# A nanobody against a Catalinimonas alkaloidigena receiver domain

The target was a response regulator receiver domain-containing protein from Catalinimonas alkaloidigena.

Target sequence: MKKLRTILIIDDDPIFTEMATMIIKHWQLSEHVISALNGKEGLALLQKYCGADPSSLCPDLILLDINMPVMNGFEFLEEFQHLAFVETPQVIVCTSSQELYDLEKVQKLGVIGNMGKPFKPAKLQEIMEAWEHQHNL

Starting nanobody, numbered sequentially along the chain: QVQLQESGGGLVQPGGSLRLSCAASGSTSSFYVMGWYRQAPGKQRELVAAIFWDGGPSYADSVKGRFTISRDNAKNTVYLQMNSLKPEDTAVYYCTAEDDYSDDQYWGQGTQVTVSS

Backbone model:
Amino acid sequence: MKKLRTILIIDDDPIFTEMATMIIKHWQLSEHVISALNGKEGLALLQKYCGADPSSLCPDLILLDINMPVMNGFEFLEEFQHLAFVETPQVIVCTSSQELYDLEKVQKLGVIGNMGKPFKPAKLQEIMEAWEHQHNL
Amino acid sequence: QVQLQESGGGLVQPGGSLRLSCAASGSTSSFYVMGWYRQAPGKQRELVAAIFWDGGPSYADSVKGRFTISRDNAKNTVYLQMNSLKPEDTAVYYCTAEDDYSDDQYWGQGTQVTVSS
């Protein structure tokens, strides 16, 4: 996979986010990692960094948890669809294996894949390489 | 099945050292990553250090240069050498492990580290 510019992790669990950040940095999967504790904070970061002249902190990938307080992952995805981007961030749903969610609903909202927790870089690489291949990258 | 057993906690003066150990039992599977979290009273649990299967370590900024993580794969054990201890290092320290074959993160029971002022 191509090295990412910025990964945004939207997840209310700092145990997951801290370890995922260390893994991403250790394997140099992205130049930057930023995080939000819920969908509302995630949207605020996107609006802050992803305007007409995007910052280097505007993510090219979002790792999105579904079950969060304030604004859950489904609610985030619905609002995300209405934002305008110079380059649209790709979304991967990242949630625990014990949680049930509607995969068909998630796919209709334009995510490029899903993966479980804990964060595994080989799974991220697999999803990103398949997506890059399908889009002639 | 996988059980993590921490040891080596205790009471130490500022500037002192402690070595934590965490032995895994119940499986001979290699772990993709092993690490240490800590939780001070009234605070959230935070990541301290991790060591990956390739032997590469990673540290939180607050402990970098003072703590060293290592692993002994023959004993399925991870160590945390804590030097130059400060009162703010006082916490319960929890061992973790994640394997290649499950979506589970395993946890030990915790060991208390107290750095008296």

All structures and outcomes described here are computed predictions, and none has been checked by experiment.

## CDR3 and CDR2 at Lys120, Met22 and His26 of the target

The first mutant, Asp100Glu in CDR3, was predicted to be neutral for binding. Asp100 had made a backbone hydrogen bond with the target's Lys120, whereas the longer glutamate only grazed that residue. The charge was conserved, and losing the bond carried no evident cost. The starting design remained the parent sequence, the best so far and the basis for the next mutant.

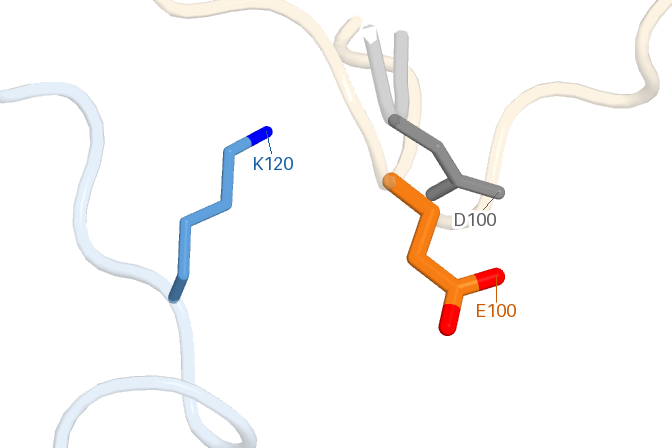
Asp100Glu beside the target's Lys120, with the old side chain in gray, the new one in orange and target residues in blue. Each close-up shows one of several predicted models, with close polar atoms joined by dashes; some don't hold up in repeat predictions, and the text doesn't count them.

Tyr59Trp, in CDR2, was classed as affinity-reducing by the prediction and was dropped. Both rings lay at the very edge of the target's Met22, so the larger indole gained nothing there. The binder's Tyr32 picked up a contact with the target's Trp27, but the contacts did not explain the decline.

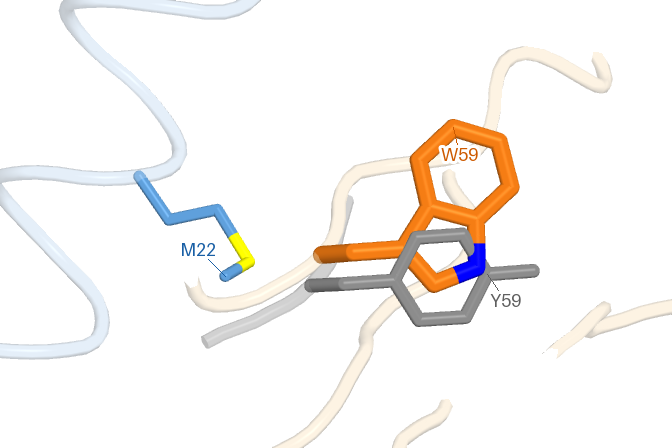
Tyr59Trp near the target's Met22.

With Asp54Leu, also in CDR2, predicted affinity fell below that of the parent sequence. The aspartate had hydrogen-bonded to the target's His26 and rested against Trp27. Leucine cannot make that side-chain bond and found no lasting contact, while the binder's Val33 lost touch with the target's Met19. A new bond from the binder's Ser58 to His26 apparently did not compensate, and Asp54 stayed.

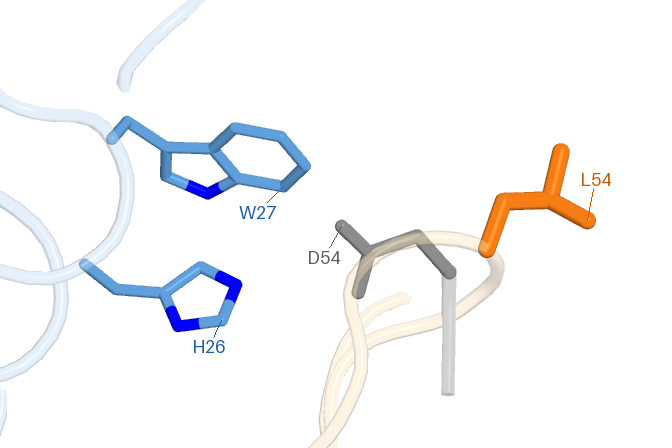
Asp54Leu with the target's His26 and Trp27.

## The surface around the target's Met19 and Pro118

Glu98Leu, in CDR3, was predicted to favor binding. Glutamate had lain against the target's Pro118; leucine kept that contact and also reached Met19, while the binder's Val33 gained the target's Ile23. A hydrocarbon side chain probably suited this spot because burying a carboxylate between methionine and proline strips away its water without offering a polar partner. This mutant became the parent sequence.

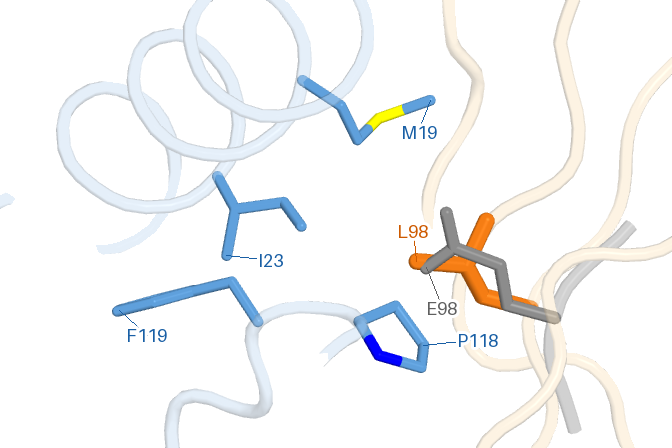
Glu98Leu among the target's Met19, Ile23, Pro118 and Phe119.

Tyr32Ile/Phe52Asn/Leu98Phe/Gln105Tyr gave a binder predicted to be far weaker, with no reliable placement on the target. In the parent sequence, Tyr32 of CDR1 hydrogen-bonded to the backbone of the target's Phe119 and leaned on Lys120 and Pro121. Phe52 of CDR2 covered the target's Met22, Ile23, His26 and Trp27. In CDR3, Leu98 bridged Met19 and Pro118, while Gln105 only brushed the target's Ile15 and Met19. Removing both aromatic rings was a plausible cause, though no single mutation could be blamed.

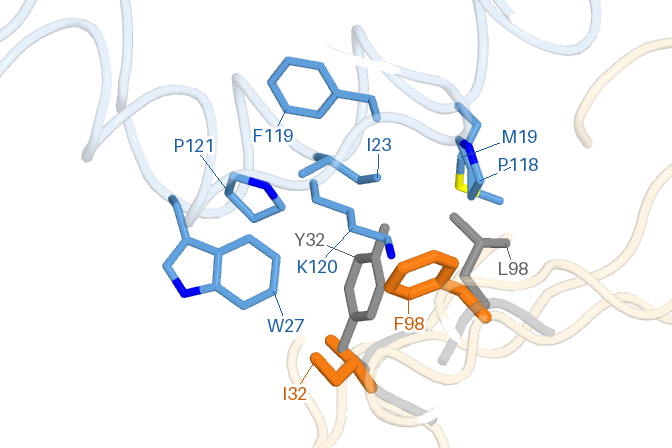
Tyr32Ile and Leu98Phe laid onto the parent's pose, with target residues including Met19, Pro118, Phe119 and Lys120.

Against the target, Val33Ala/Gly56Lys/Thr96Val/Asp103Met was predicted to perform worse than the parent sequence. The smaller Ala33 in CDR1 kept the target's Met19 but lost Ile23, and Lys56 in CDR2 and Val96 in CDR3 stayed peripheral. Met103, in CDR3, gave up the aspartate's salt bridge with the target's Lys120 and settled against Phe16, Lys117 and Pro118.

The whole binder shifted. Its framework Tyr37 exchanged a hydrogen bond to the backbone of the target's Ile15 for one to Glu18 and lost Met19, while its Arg45 left Ile15. The new nonpolar contacts seemed a poor trade, and the mutant was set aside.

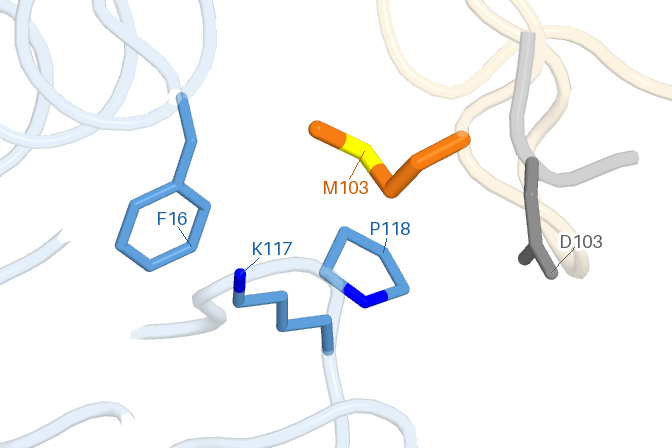
Asp103Met with the target's Phe16, Lys117 and Pro118, the old binder laid onto the new pose.

The predicted verdict on Tyr32Gln/Phe52Val/Leu98Phe/Asp103Glu was strongly destabilizing for binding. Gln32 touched the target's Lys120 but lacked the bond to Phe119. Val52 reached only Ile23 and Pro121, and Phe98 kept Pro118 but lost Met19. Glu103, although still acidic, made no salt bridge with Lys120. Backbone hydrogen bonds from the binder's Leu47 to the target's Glu18 and from its Ser102 to Lys120 also disappeared. The damage was too widespread to assign to one mutation.

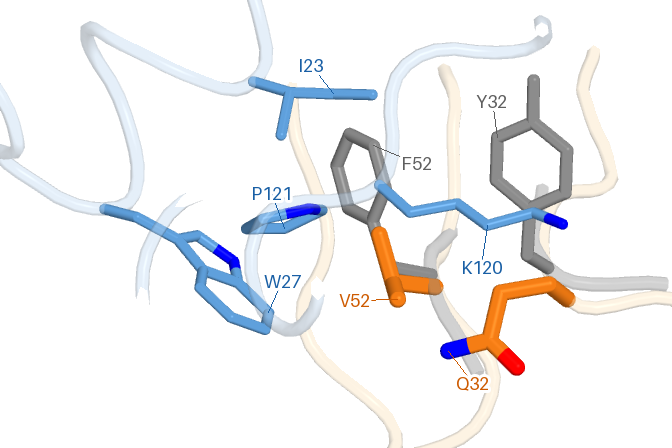
Phe52Val and Tyr32Gln with the target's Ile23, Trp27, Lys120 and Pro121, the old binder laid onto the new pose.

## Beside the target's Met22 and Lys120

Ser58Gly, in CDR2, was classed as enhancing predicted affinity and became the new parent sequence. Serine had pressed against the target's Met22, which glycine hardly reached. Since no contact was gained, the explanation is uncertain. Removing the side chain may have relieved crowding or spared a hydroxyl from burial against methionine.

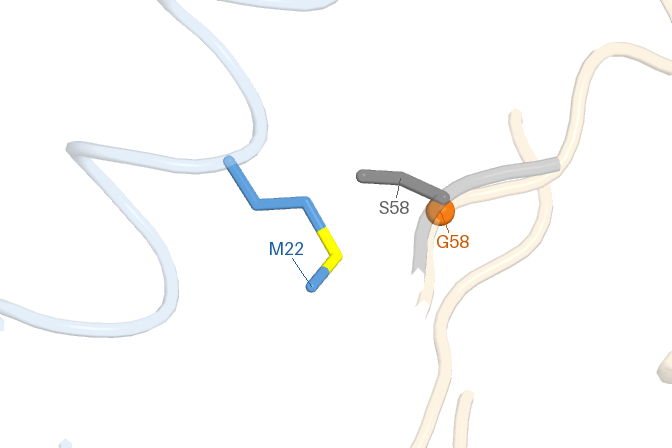
Ser58Gly next to the target's Met22.

Ser102Glu, in CDR3, retained the predicted affinity of the parent sequence and was not carried forward. Serine and glutamate both made a backbone hydrogen bond with the target's Lys120. The added negative charge formed no salt bridge with that lysine, suggesting that the course of the main chain mattered more here than the side chain.

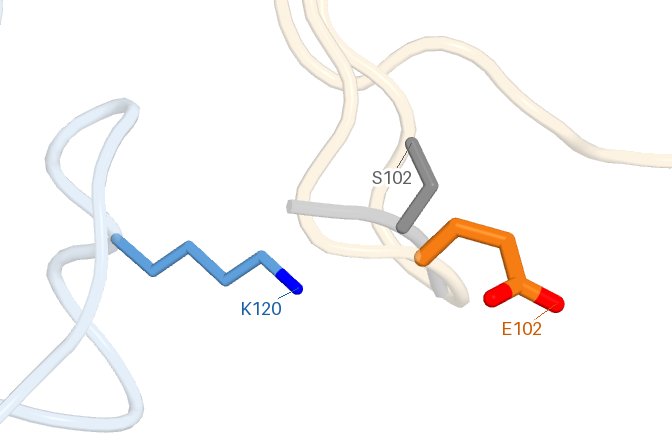
Ser102Glu beside the target's Lys120.

Gly58Thr/Tyr59Arg/Asp100Leu/Asp103Glu was predicted to be highly unfavorable for binding. Thr58 put a side chain back against the target's Met22, Arg59 made no stable contact, and the binder's Leu47 lost both Met19 and Met22. Around the target's Lys120, Leu100 lost the backbone bond, Glu103 again failed to form the salt bridge, and the binder's Tyr32 slipped away. Either crowding at Met22 or the looser hold on Lys120 could have contributed.

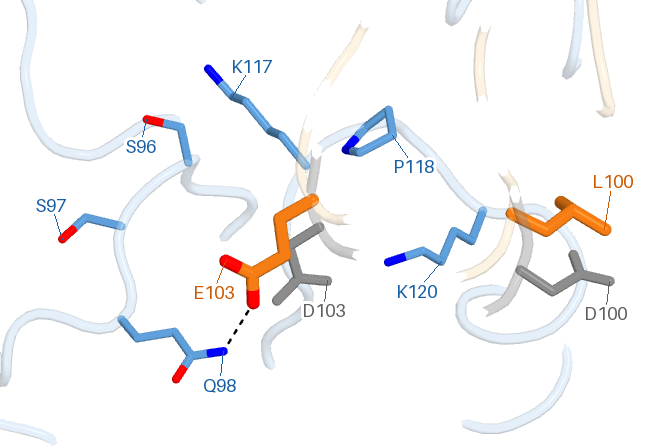
Asp103Glu and Asp100Leu with target residues including Gln98, Lys117, Pro118 and Lys120.

## The target's Phe119 to Pro121 segment and its neighboring helix

Tyr32Val yielded a binder expected to hold the target more loosely, and it was dropped. Valine lacked both the hydroxyl and the reach of tyrosine, so the bond to the target's Phe119 and the contacts with Lys120 and Pro121 vanished. The binder's Asp100 also lost its backbone bond to Lys120. This single mutation suggested that the ring both covered the target and helped seat CDR3.

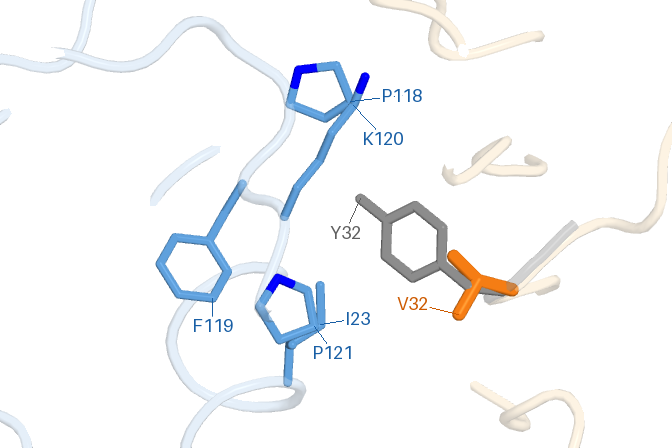
Tyr32Val with the target's Ile23 and Pro118 through Pro121.

The Asp100Trp form was predicted to perform on a par with the parent sequence, which was kept. Tryptophan preserved the backbone bond to the target's Lys120 and added contact with Pro121. With glutamate also tolerated, this position appeared to need neither a negative charge nor a particular size.

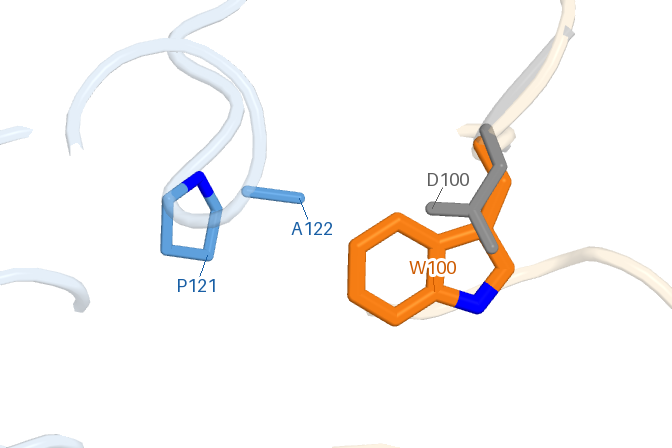
Asp100Trp near the target's Pro121 and Ala122.

Phe52Tyr/Asp54Gly/Asp99His/Asp100Ser was predicted to destabilize binding severely, and the binder moved on the target. Tyr52 kept only the target's Ile23 from the broad patch that phenylalanine had covered, and Gly54 lost the hydrogen bond to His26. In CDR3, His99 and Ser100 both fell away from the target's Lys120. An extra hydroxyl may fit poorly at position 52, but it was never tested alone, and replacing Asp54 had already proved costly in the predictions.

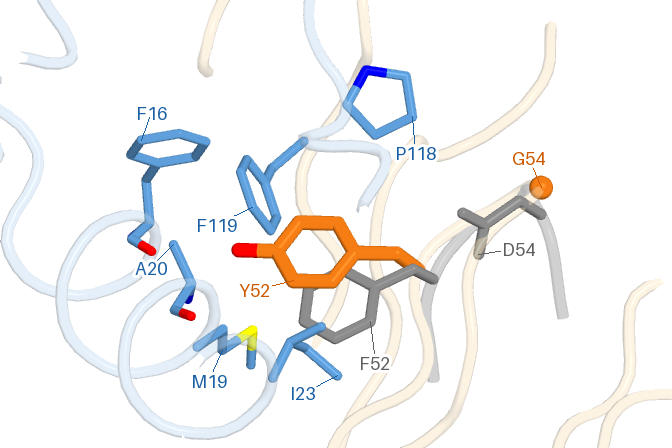
Phe52Tyr and Asp54Gly with target residues including Met19, Ile23 and Phe119, the old binder laid onto the new pose.

Tyr32Trp was classed as neutral for predicted affinity and was not adopted. The indole lost the hydrogen bond to the target's Phe119 but kept Lys120 and Pro121 and extended to Ile23 and Trp27, while the binder's Val33 lost Ile23. Wider coverage seemed to offset the missing bond. Taken with the valine result, this argued for a large aromatic side chain at position 32.

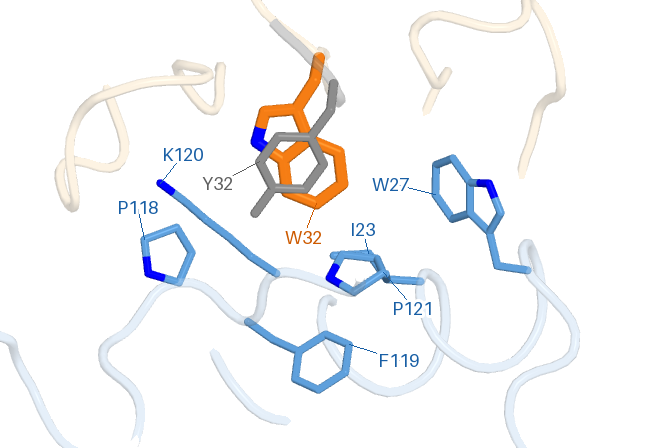
Tyr32Trp with target residues including Ile23, Trp27, Phe119, Lys120 and Pro121.

## CDR2 and CDR3 from Met22 to Lys120 of the target

With Gly58Trp, predicted affinity dropped far below that of the parent sequence. The indole lay against the target's Met22, but neighboring contacts rearranged. The binder's Ala50 moved from Met19 to Met22, its Tyr32 moved from Lys120 to Ile23, and its Val33 lost Ile23. Glycine had outperformed serine and now tryptophan, so bulk here probably kept the binder from seating properly.

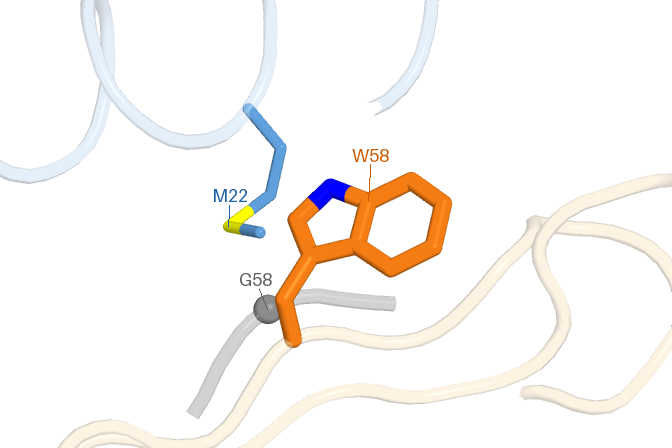
Gly58Trp beside the target's Met22.

Tyr32Arg/Phe52Val/Gly56Asn/Asp103Asn was predicted to be very unfavorable for binding, and no dependable complex emerged. It removed the rings facing the target's Phe119 to Pro121 segment and its Met22 to Trp27 helical face, along with the charge that paired with Lys120. Gly56 had only skirted the target's His26. These losses could not be separated, but every mutant lacking both rings had fared very poorly.

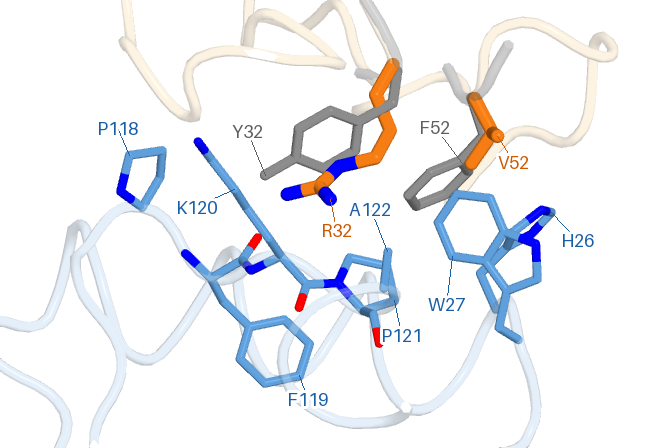
Tyr32Arg and Phe52Val laid onto the parent's pose, with target residues including His26, Trp27, Phe119 and Lys120.

Trp53Ser/Asp99Ser/Asp100Glu/Asp104Val yielded a binder predicted to be tighter, and it replaced the parent sequence. In CDR2, Trp53 had made no consistent contact, and serine just reached the target's Trp27. In CDR3, Ser99 remained at the fringe of the target's Lys120, Glu100 kept the backbone bond to it, and Val104 brushed Lys117 as well as Pro118. Such small changes did not explain the gain. Shedding an idle indole and two carboxylates may have helped, but only Asp100Glu had been tried alone, with no predicted effect in the starting design.

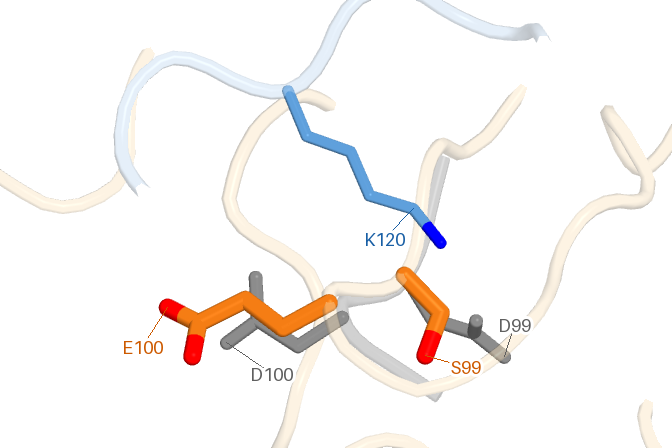
Asp100Glu and Asp99Ser beside the target's Lys120.

## The whole interface

That mutant was the best design overall. It carried Trp53Ser/Ser58Gly/Glu98Leu/Asp99Ser/Asp100Glu/Asp104Val and was predicted to bind far better than the starting nanobody, with a confidently modelled interface.

Final sequence: QVQLQESGGGLVQPGGSLRLSCAASGSTSSFYVMGWYRQAPGKQRELVAAIFSDGGPGYADSVKGRFTISRDNAKNTVYLQMNSLKPEDTAVYYCTALSEYSDVQYWGQGTQVTVSS

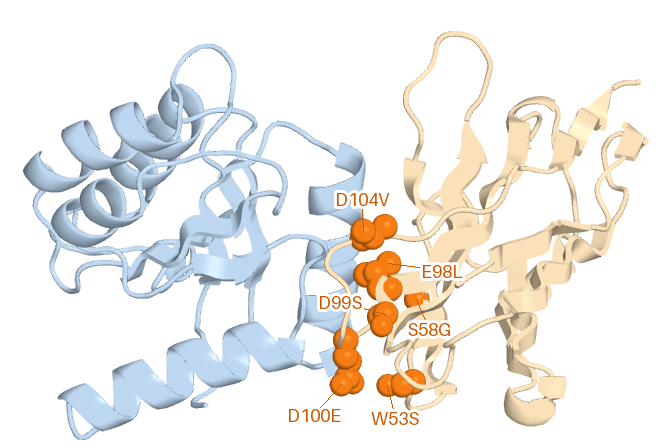
The final complex, with the target in pale blue, the binder in pale orange and side chains that differ from the start as orange spheres.

The predictions favored nonpolar coverage of the target's helical face. The binder's Leu98 bridged Met19 and Pro118 better than glutamate had, and its Val33 lay against Met19 and Ile23. Its Phe52 spanned Met22 to Trp27, although that position was only ever changed alongside others. The framework residues Tyr37, Arg45, Leu47 and Trp107, never mutated, together covered the target's Ile15, Glu18, Met19 and Met22.

At the edges, the predictions favored a large aromatic at binder position 32, against the target's Lys120 and Pro121, and a hydrogen-bonding residue such as Asp54 facing His26. Keeping the salt bridge from Asp103 to Lys120 also looked prudent, since every mutant that replaced this aspartate did worse, though always with other mutations present. Binder positions 100 and 102 held Lys120 through backbone bonds and tolerated the single substitutions tried.

The changes to avoid, by these predictions, were shrinking Tyr32 to valine, putting leucine in place of Asp54, enlarging Tyr59 to tryptophan and, above all, adding bulk at position 58, where glycine appeared to leave the target's Met22 the room it needed.